# Nanobody designs against a transposase zinc-ribbon protein

The target was a transposase zinc-ribbon domain-containing protein from Alphaproteobacteria, possibly one domain of it.

Target sequence: MAADLSNPIFHDETAAREWVEARVWPNGPVCPHCKEQNRATLMQGKTTRAGLYQCNACRQPFTVTVGTLYERSKVPLHTWLAVTFLMMSSKNGMSALQISHMIGRPYKTVWFLCHRIRESIRDNAATPLRPELAS

Starting nanobody, numbered sequentially rather than by an antibody scheme: EVQLVESGGGLVQAGGSLGLSCSASGLIFSTVVMGWYRQAPGKQREFVARIFLNDDTDYADTVKGRFTISRDNAKNTVYLQMNSLKPEDTAVYYCSSTDLLFWYYWGQGTLVTVSS

Predicted structure:
Amino acid sequence: MAADLSNPIFHDETAAREWVEARVWPNGPVCPHCKEQNRATLMQGKTTRAGLYQCNACRQPFTVTVGTLYERSKVPLHTWLAVTFLMMSSKNGMSALQISHMIGRPYKTVWFLCHRIRESIRDNAATPLRPELAS
Amino acid sequence: EVQLVESGGGLVQAGGSLGLSCSASGLIFSTVVMGWYRQAPGKQREFVARIFLNDDTDYADTVKGRFTISRDNAKNTVYLQMNSLKPEDTAVYYCSSTDLLFWYYWGQGTLVTVSS
Repeated sequence: MAADLSNPIFHDETAAREWVEARVWPNGPVCPHCKEQNRATLMQGKTTRAGLYQCNACRQPFTVTVGTLYERSKVPLHTWLAVTFLMMSSKNGMSALQISHMIGRPYKTVWFLCHRIRESIRDNAATPLRPELAS
Repeated sequence: EVQLVESGGGLVQAGGSLGLSCSASGLIFSTVVMGWYRQAPGKQREFVARIFLNDDTDYADTVKGRFTISRDNAKNTVYLQMNSLKPEDTAVYYCSSTDLLFWYYWGQGTLVTVSS
């Protein structure tokens, strides 16, 4: 069975961001700096990057990626999700070269993403978690 | 909202067989790793089986050769066929999924009792 990348979250940045927001913030945005829930305004200026919120309590801007492995990455969120999906596709995973060929991104970029993702998996491997927010 | 609902639990004699199923909703079934865990009274929840997106499978050593995990993507359902059951297989069996953010979701569980 071949991996299926047709889902928009793997190639449409808006779809990817909305998917992540729905999982991380099921009850609306939570400021990562002051932890206030639903006290943020989505910024909509002409030059404002998509998904940027302003916290109404502490006044700091944020996206859903702050405090995640995606933070400060120049790689689109949909590319991160696609690489993760391919790595989870089999028990032994795919090589960075195989993934690079499938998604059309440079090998060095994909190798770096795989490294970061494996670190995240290792952190979760010892104990299954039940996230209260994701129910 | 993600929901996982197990069914098929019950009482069975040692050496018997039982099939469990788990219906999933609120998730994109083709993007999650599905699995089964179990918890016997007074014990920690333990891994039983999981199935990857390419249908690769992984099993706990204690169930290899006796249990088979499978799935039907069209029905958003994962199955656990349990053969040659032993009293030590008695537990509440939980369906699980792991998403692209490495979050785990759990069902309410279904009780399997294996009598000697």

All structures and binding outcomes described here were predicted by computation, and none was measured.

## Contacts of CDR2 and CDR3

The first design combined L53I and N54D in CDR2 with L100S in CDR3, and was predicted to diminish binding. In the starting nanobody, the incumbent at this stage, Leu53 lay against target Phe85, Met88 and Ser89, and Asn54 formed a backbone hydrogen bond with Ser89. Binder Leu100 touched target Phe10, Trp19, Thr84 and Phe85, a largely nonpolar patch that a small, polar serine would cover poorly. The variant could not be placed reliably, however, and no single swap could be blamed.

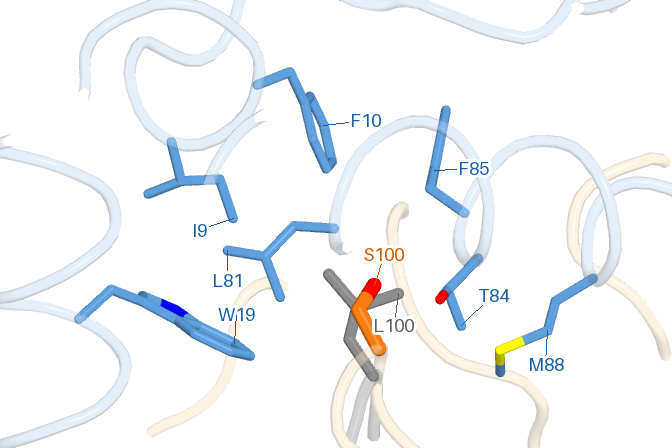
L100S near target Phe10, Trp19, Thr84 and Phe85, with the old side chain in gray, the new one in orange and target residues in blue. Here and below, any dashes link polar atoms that lie close in one sampled model; the text follows the consensus of the predictions, so the two can differ.

The CDR3 swap Y104F left predicted binding about the same. Tyrosine had only grazed target Arg130, whereas phenylalanine rested against Asn124, and binder Leu53 gained a backbone hydrogen bond to target Met88. These contacts brought no clear advantage, and the incumbent stayed.

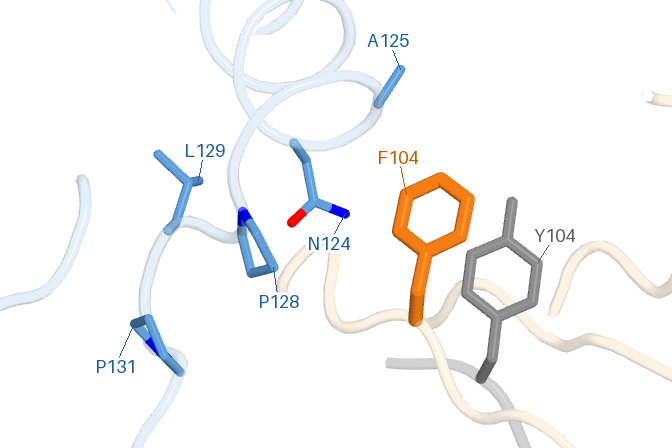
Y104F with target Asn124, Ala125, Pro128 and Leu129.

Together, S30A in CDR1 and W103R and Y104R in CDR3 were expected to help, and this design became the incumbent. Position 30 brushed target Phe85 both before and after. Where Trp103 had scarcely reached target Arg23, Arg103 hydrogen-bonded to its backbone, while Arg104 found no steady partner. A long, flexible hydrogen-bond donor may have suited position 103 better than a bulky ring, although none of the swaps was tested alone.

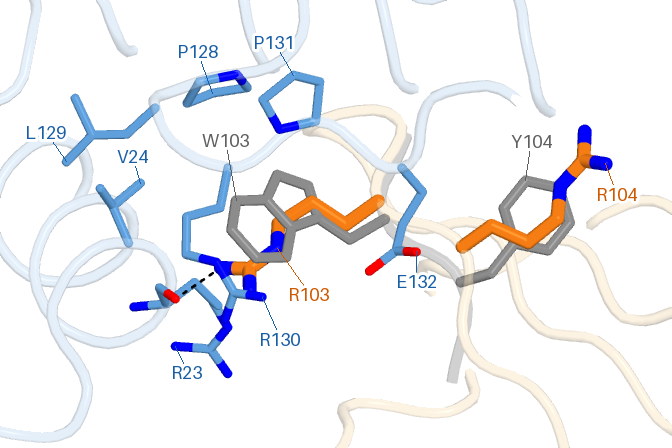
W103R and Y104R with target Arg23, Val24, Arg130 and Glu132.

## Positions in CDR2 and CDR1

D55G, in CDR2, was predicted to boost binding and was carried forward. Neither aspartate nor glycine touched the target consistently, so contacts did not explain the gain. Glycine tolerates backbone angles that other residues resist, and may have eased the turn between binder Asn54 and Asp56.

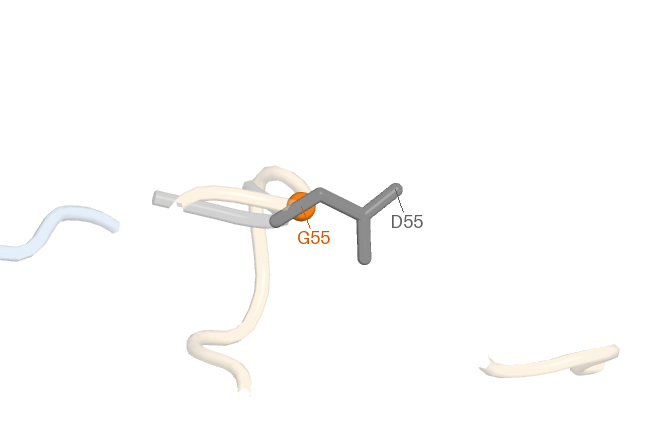
D55G, with no target residue close enough to be drawn.

With T57L, also in CDR2, no real change in binding was expected. Threonine and leucine each made only glancing contact with target Lys91, so the added nonpolar bulk apparently had little to cover. Thr57 was retained.

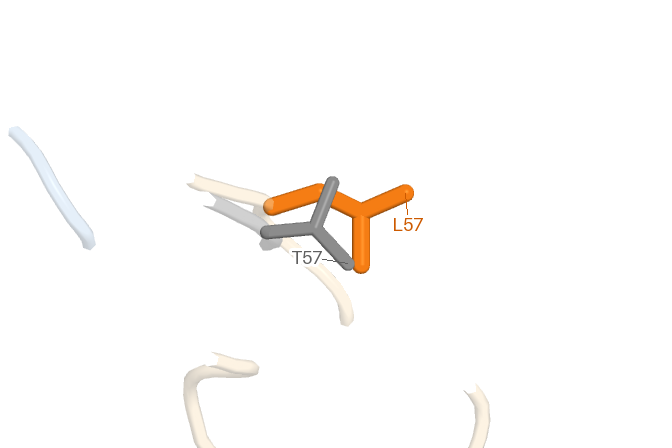
T57L, with no target residue near enough to appear.

Shortening a CDR1 side chain through I28V was expected to hurt, and the swap was dropped. Ile28 had leaned on target Trp19, but valine merely skimmed Arg23. The nanobody shifted, separating binder Thr31 from target Phe10 and binder Phe102 from target Met88. Isoleucine's extra carbon probably supplied the reach to the tryptophan ring that steadied this pose.

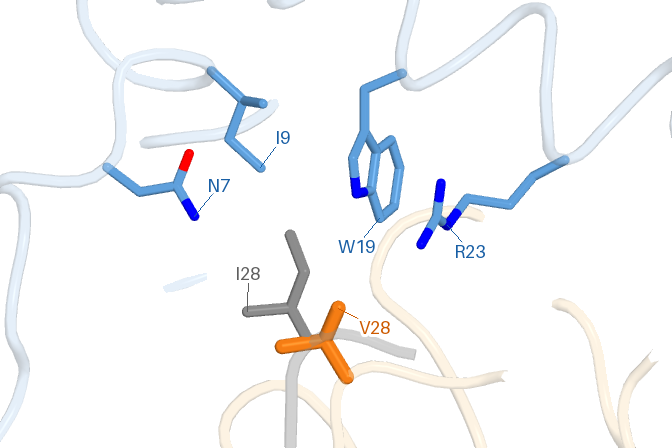
I28V with target Asn7, Ile9, Trp19 and Arg23.

## CDR3 and the target helices

The CDR3 swap F102L was predicted to boost binding, giving a new incumbent. Phenylalanine had contacted target Thr84, Met88, Ile117 and Ile121; leucine exchanged Met88 for Ser120 and kept the rest. The pose moved, bringing binder Arg50 against target Arg122 and binder Phe52 against Met88. Binder Leu53 switched its backbone hydrogen bond from target Ser89 to Met88, and binder Thr31 left target Phe10 and Phe85. A smaller, flexible, still nonpolar side chain may have fitted better between the helices and let CDR2 settle.

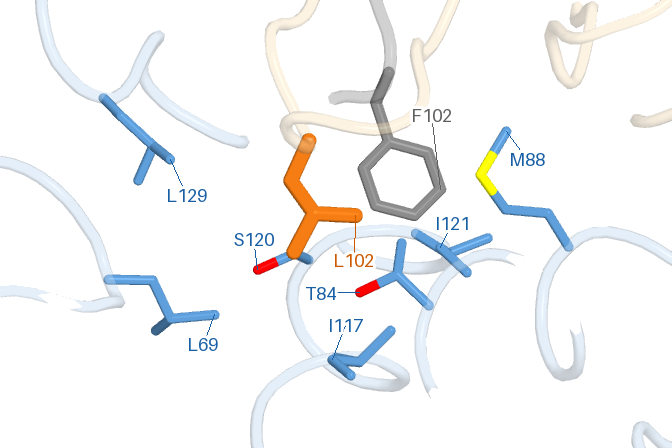
F102L among target Thr84, Met88, Ile117, Ser120 and Ile121.

A design carrying A30P, L100E and L102Y was predicted to diminish binding sharply and was discarded. Binder Ala30 had no steady contact, but the two leucines had occupied mostly hydrophobic sites, beside target Trp19 and Ile117 respectively. Charge at one and a large, hydroxyl-bearing ring at the other were plausible liabilities, as was a stiffer CDR1. Without a dependable pose, their effects could not be separated.

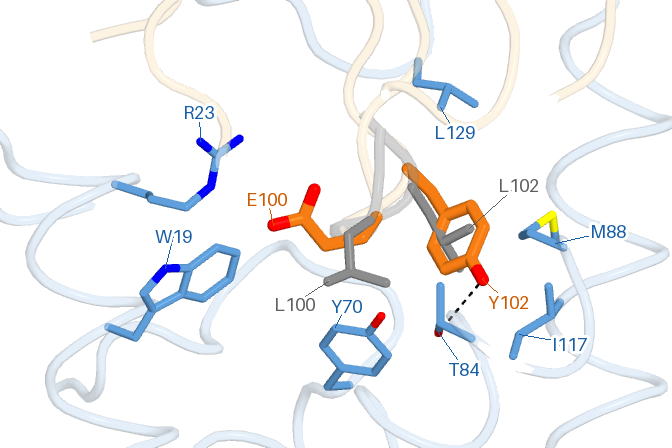
L102Y and L100E with target Trp19, Arg23, Tyr70, Thr84 and Ile117.

The combination of F52E, N54Q and L100P was also expected to hurt badly, and the incumbent stood. Binder Phe52 had covered target Met88, Ser90 and Lys91, with Asn54 alongside at Ser89 and Ser90. Glutamate replaced that aromatic surface with a charge, glutamine lengthened the neighboring amide, and proline constrained CDR3 while removing leucine's reach. Any of these might have contributed, since no credible complex emerged.

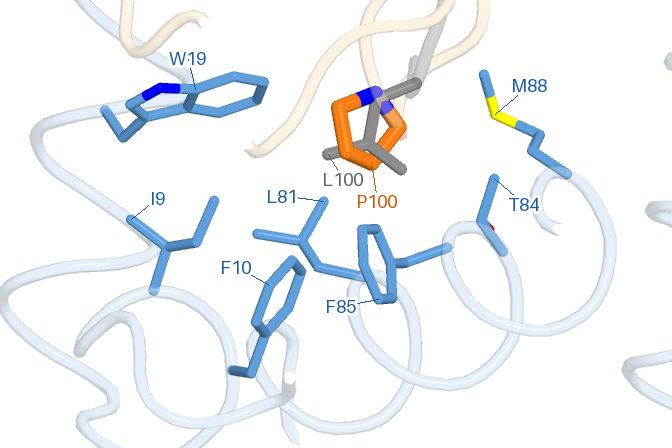
L100P near target Phe10, Trp19, Thr84 and Phe85.

On its own, L100V was predicted to diminish binding and was not kept. Valine held on to target Trp19 and Phe85, added Leu81 and Met88, and hydrogen-bonded through its backbone to Tyr70, but lost Phe10 and Thr84. Binder Asn54 gained a hydrogen bond to the target Ser89 backbone, while binder Arg103 lost its bond to Arg23. Hydrophobicity alone seemed insufficient here: leucine's length and shape probably mattered too.

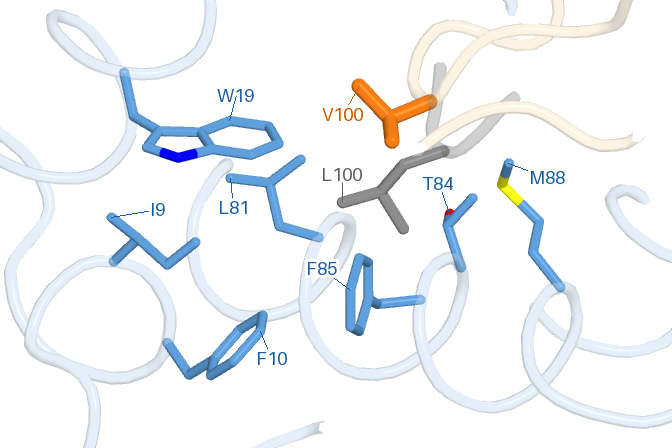
L100V with target Phe10, Trp19, Leu81, Phe85 and Met88.

## Around target Met88 and the C-terminal tail

Predicted binding was essentially unchanged by L53M in CDR2, so leucine remained. Methionine reproduced the contacts with target Phe85, Met88 and Ser89, along with the backbone hydrogen bond to Met88. The site apparently accepted either medium-sized nonpolar side chain.

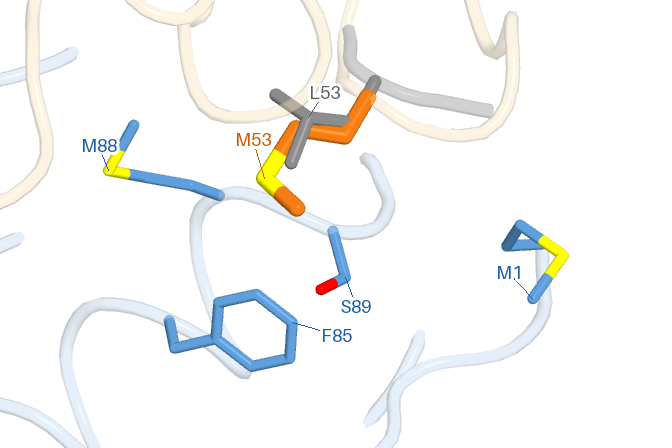
L53M beside target Phe85, Met88 and Ser89.

Y105M, at the end of CDR3, was expected neither to help nor to hurt. Tyrosine had lacked a steady partner, and methionine reached Ala134 in the target's C-terminal tail. So small a contact probably offered little, and the swap was not adopted.

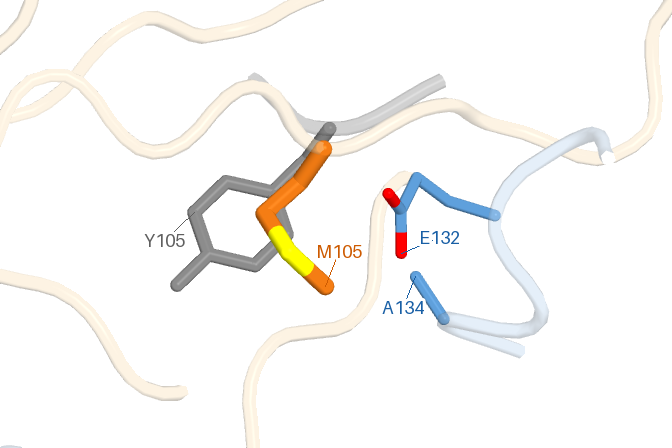
Y105M with target Glu132 and Ala134.

For D99L in CDR3, the prediction was a steep fall in binding, which left the incumbent in place. Aspartate had hardly touched target Met88, whereas leucine settled on Trp19 and Arg23 in a shifted pose. Binder Leu27 gained target Arg23, and binder Phe29 gained Ile9 and Phe10. However, binder Leu53 lost both its packing and its hydrogen bond with target Met88, and binder Leu100 lost Phe10. The new contacts seemed to come at the expense of more valuable ones; aspartate may also have supported the loop's shape.

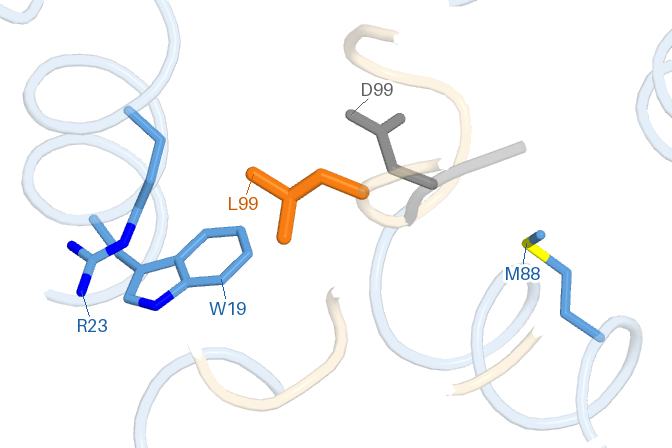
D99L with target Trp19, Arg23 and Met88.

The CDR1 swap V33R was expected to hurt and was set aside. Valine had sat against target Met88, but arginine only brushed Met88 and Ile121. As the pose changed, binder Arg50, Phe52 and Leu102 lost target Arg122, Met88 and Ser120 respectively, although binder Arg103 reached target Leu133. A long, charged side chain was probably hard to accommodate in this nonpolar spot.

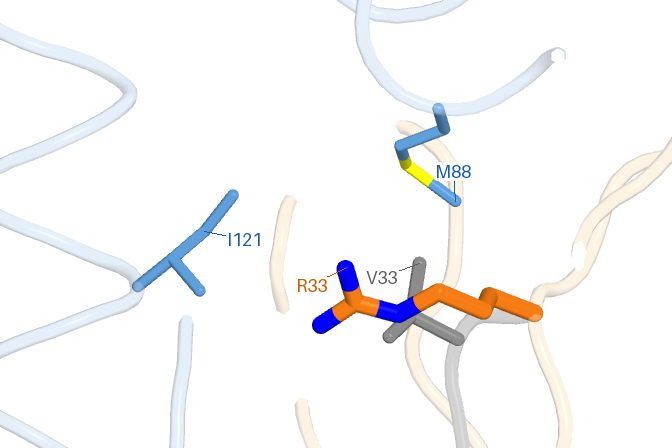
V33R beside target Met88 and Ile121.

## CDR3 positions 100 and 102

Made singly, L100E was predicted to diminish binding and was rejected. Glutamate formed a salt bridge with target Arg23 and still touched Trp19 and Phe85, but gave up Phe10 and Thr84. Binder Leu53 lost target Phe85, binder Leu101 lost Trp19, and binder Arg103 lost its hydrogen bond, while framework Arg45 gained target Ala126. The ion pair apparently could not repay the disrupted packing. The loss was milder than when A30P and L102Y accompanied this swap, suggesting that one or both had added harm.

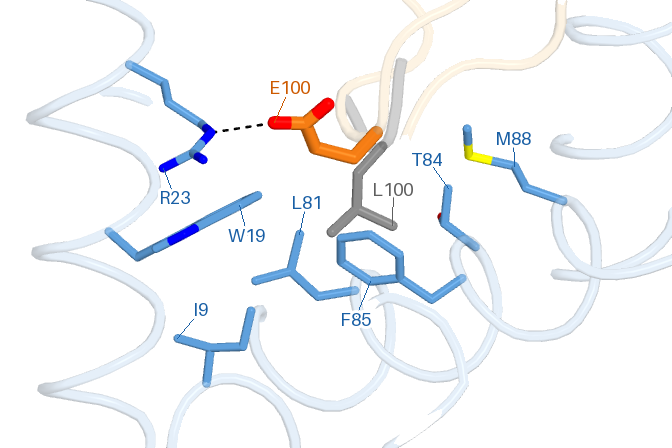
L100E with target Trp19, Arg23, Thr84 and Phe85.

L102P was likewise expected to hurt, and leucine was kept. Proline retained target Ser120 and Ile121 and picked up Leu69, but no longer reached Thr84 or Ile117. Binder Leu100 gained target Met88, and binder Leu101 gained Val24 and a backbone hydrogen bond to Tyr70. Despite these additions, the short, rigid ring probably underfilled the space between the helices.

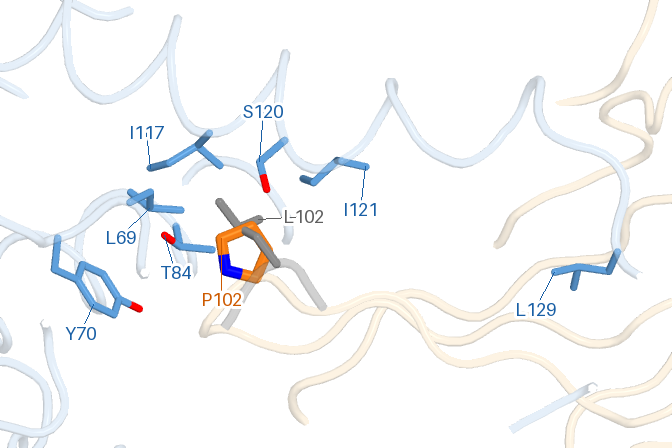
L102P with target Leu69, Thr84, Ile117, Ser120 and Ile121.

## The interface as a whole

The best design was the incumbent established by F102L, which also carried S30A, D55G, W103R and Y104R. It was predicted to bind far better than the starting nanobody, although its interface was modelled with only moderate confidence.

Final sequence: EVQLVESGGGLVQAGGSLGLSCSASGLIFATVVMGWYRQAPGKQREFVARIFLNGDTDYADTVKGRFTISRDNAKNTVYLQMNSLKPEDTAVYYCSSTDLLLRRYWGQGTLVTVSS

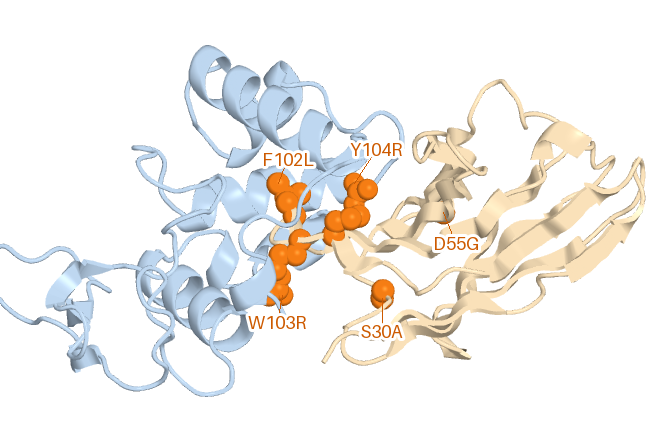
The whole final complex, with the target in pale blue, the binder in pale orange and side chains that differ from the start as orange spheres.

The predictions favored a core of medium-sized hydrophobic side chains against the target's helices. Leucine was preferred at binder position 100, on target Phe10, Trp19, Thr84 and Phe85, and at position 102, on target Thr84, Ile117, Ser120 and Ile121. Between them, Leu101 rested on target Trp19 and Val20. Around target Met88, the models favored compact valine at binder position 33 and leucine or methionine at 53, with Phe52 alongside.

Hydrogen bonds to the target backbone surrounded this core. In the final model, binder Leu53, Asn54 and Asp56 bonded to target Met88, Ser89 and Lys91 respectively. Binder Arg50 reached target Ile121, Arg103 reached Arg23, and Arg104 had come to engage Ser120 and Ile121, although the separate value of these bonds was not established. The predictions also favored glycine at binder position 55, isoleucine at 28 and aspartate at 99, and were indifferent to the swaps tried at 57 and 105.

They disfavored charge at binder positions 33 and 100, shorter side chains at 28 and 100, proline at 102 and leucine at 99. New contacts, even a salt bridge, were not expected to help when they displaced the packing on target Phe10, Thr84 and Met88.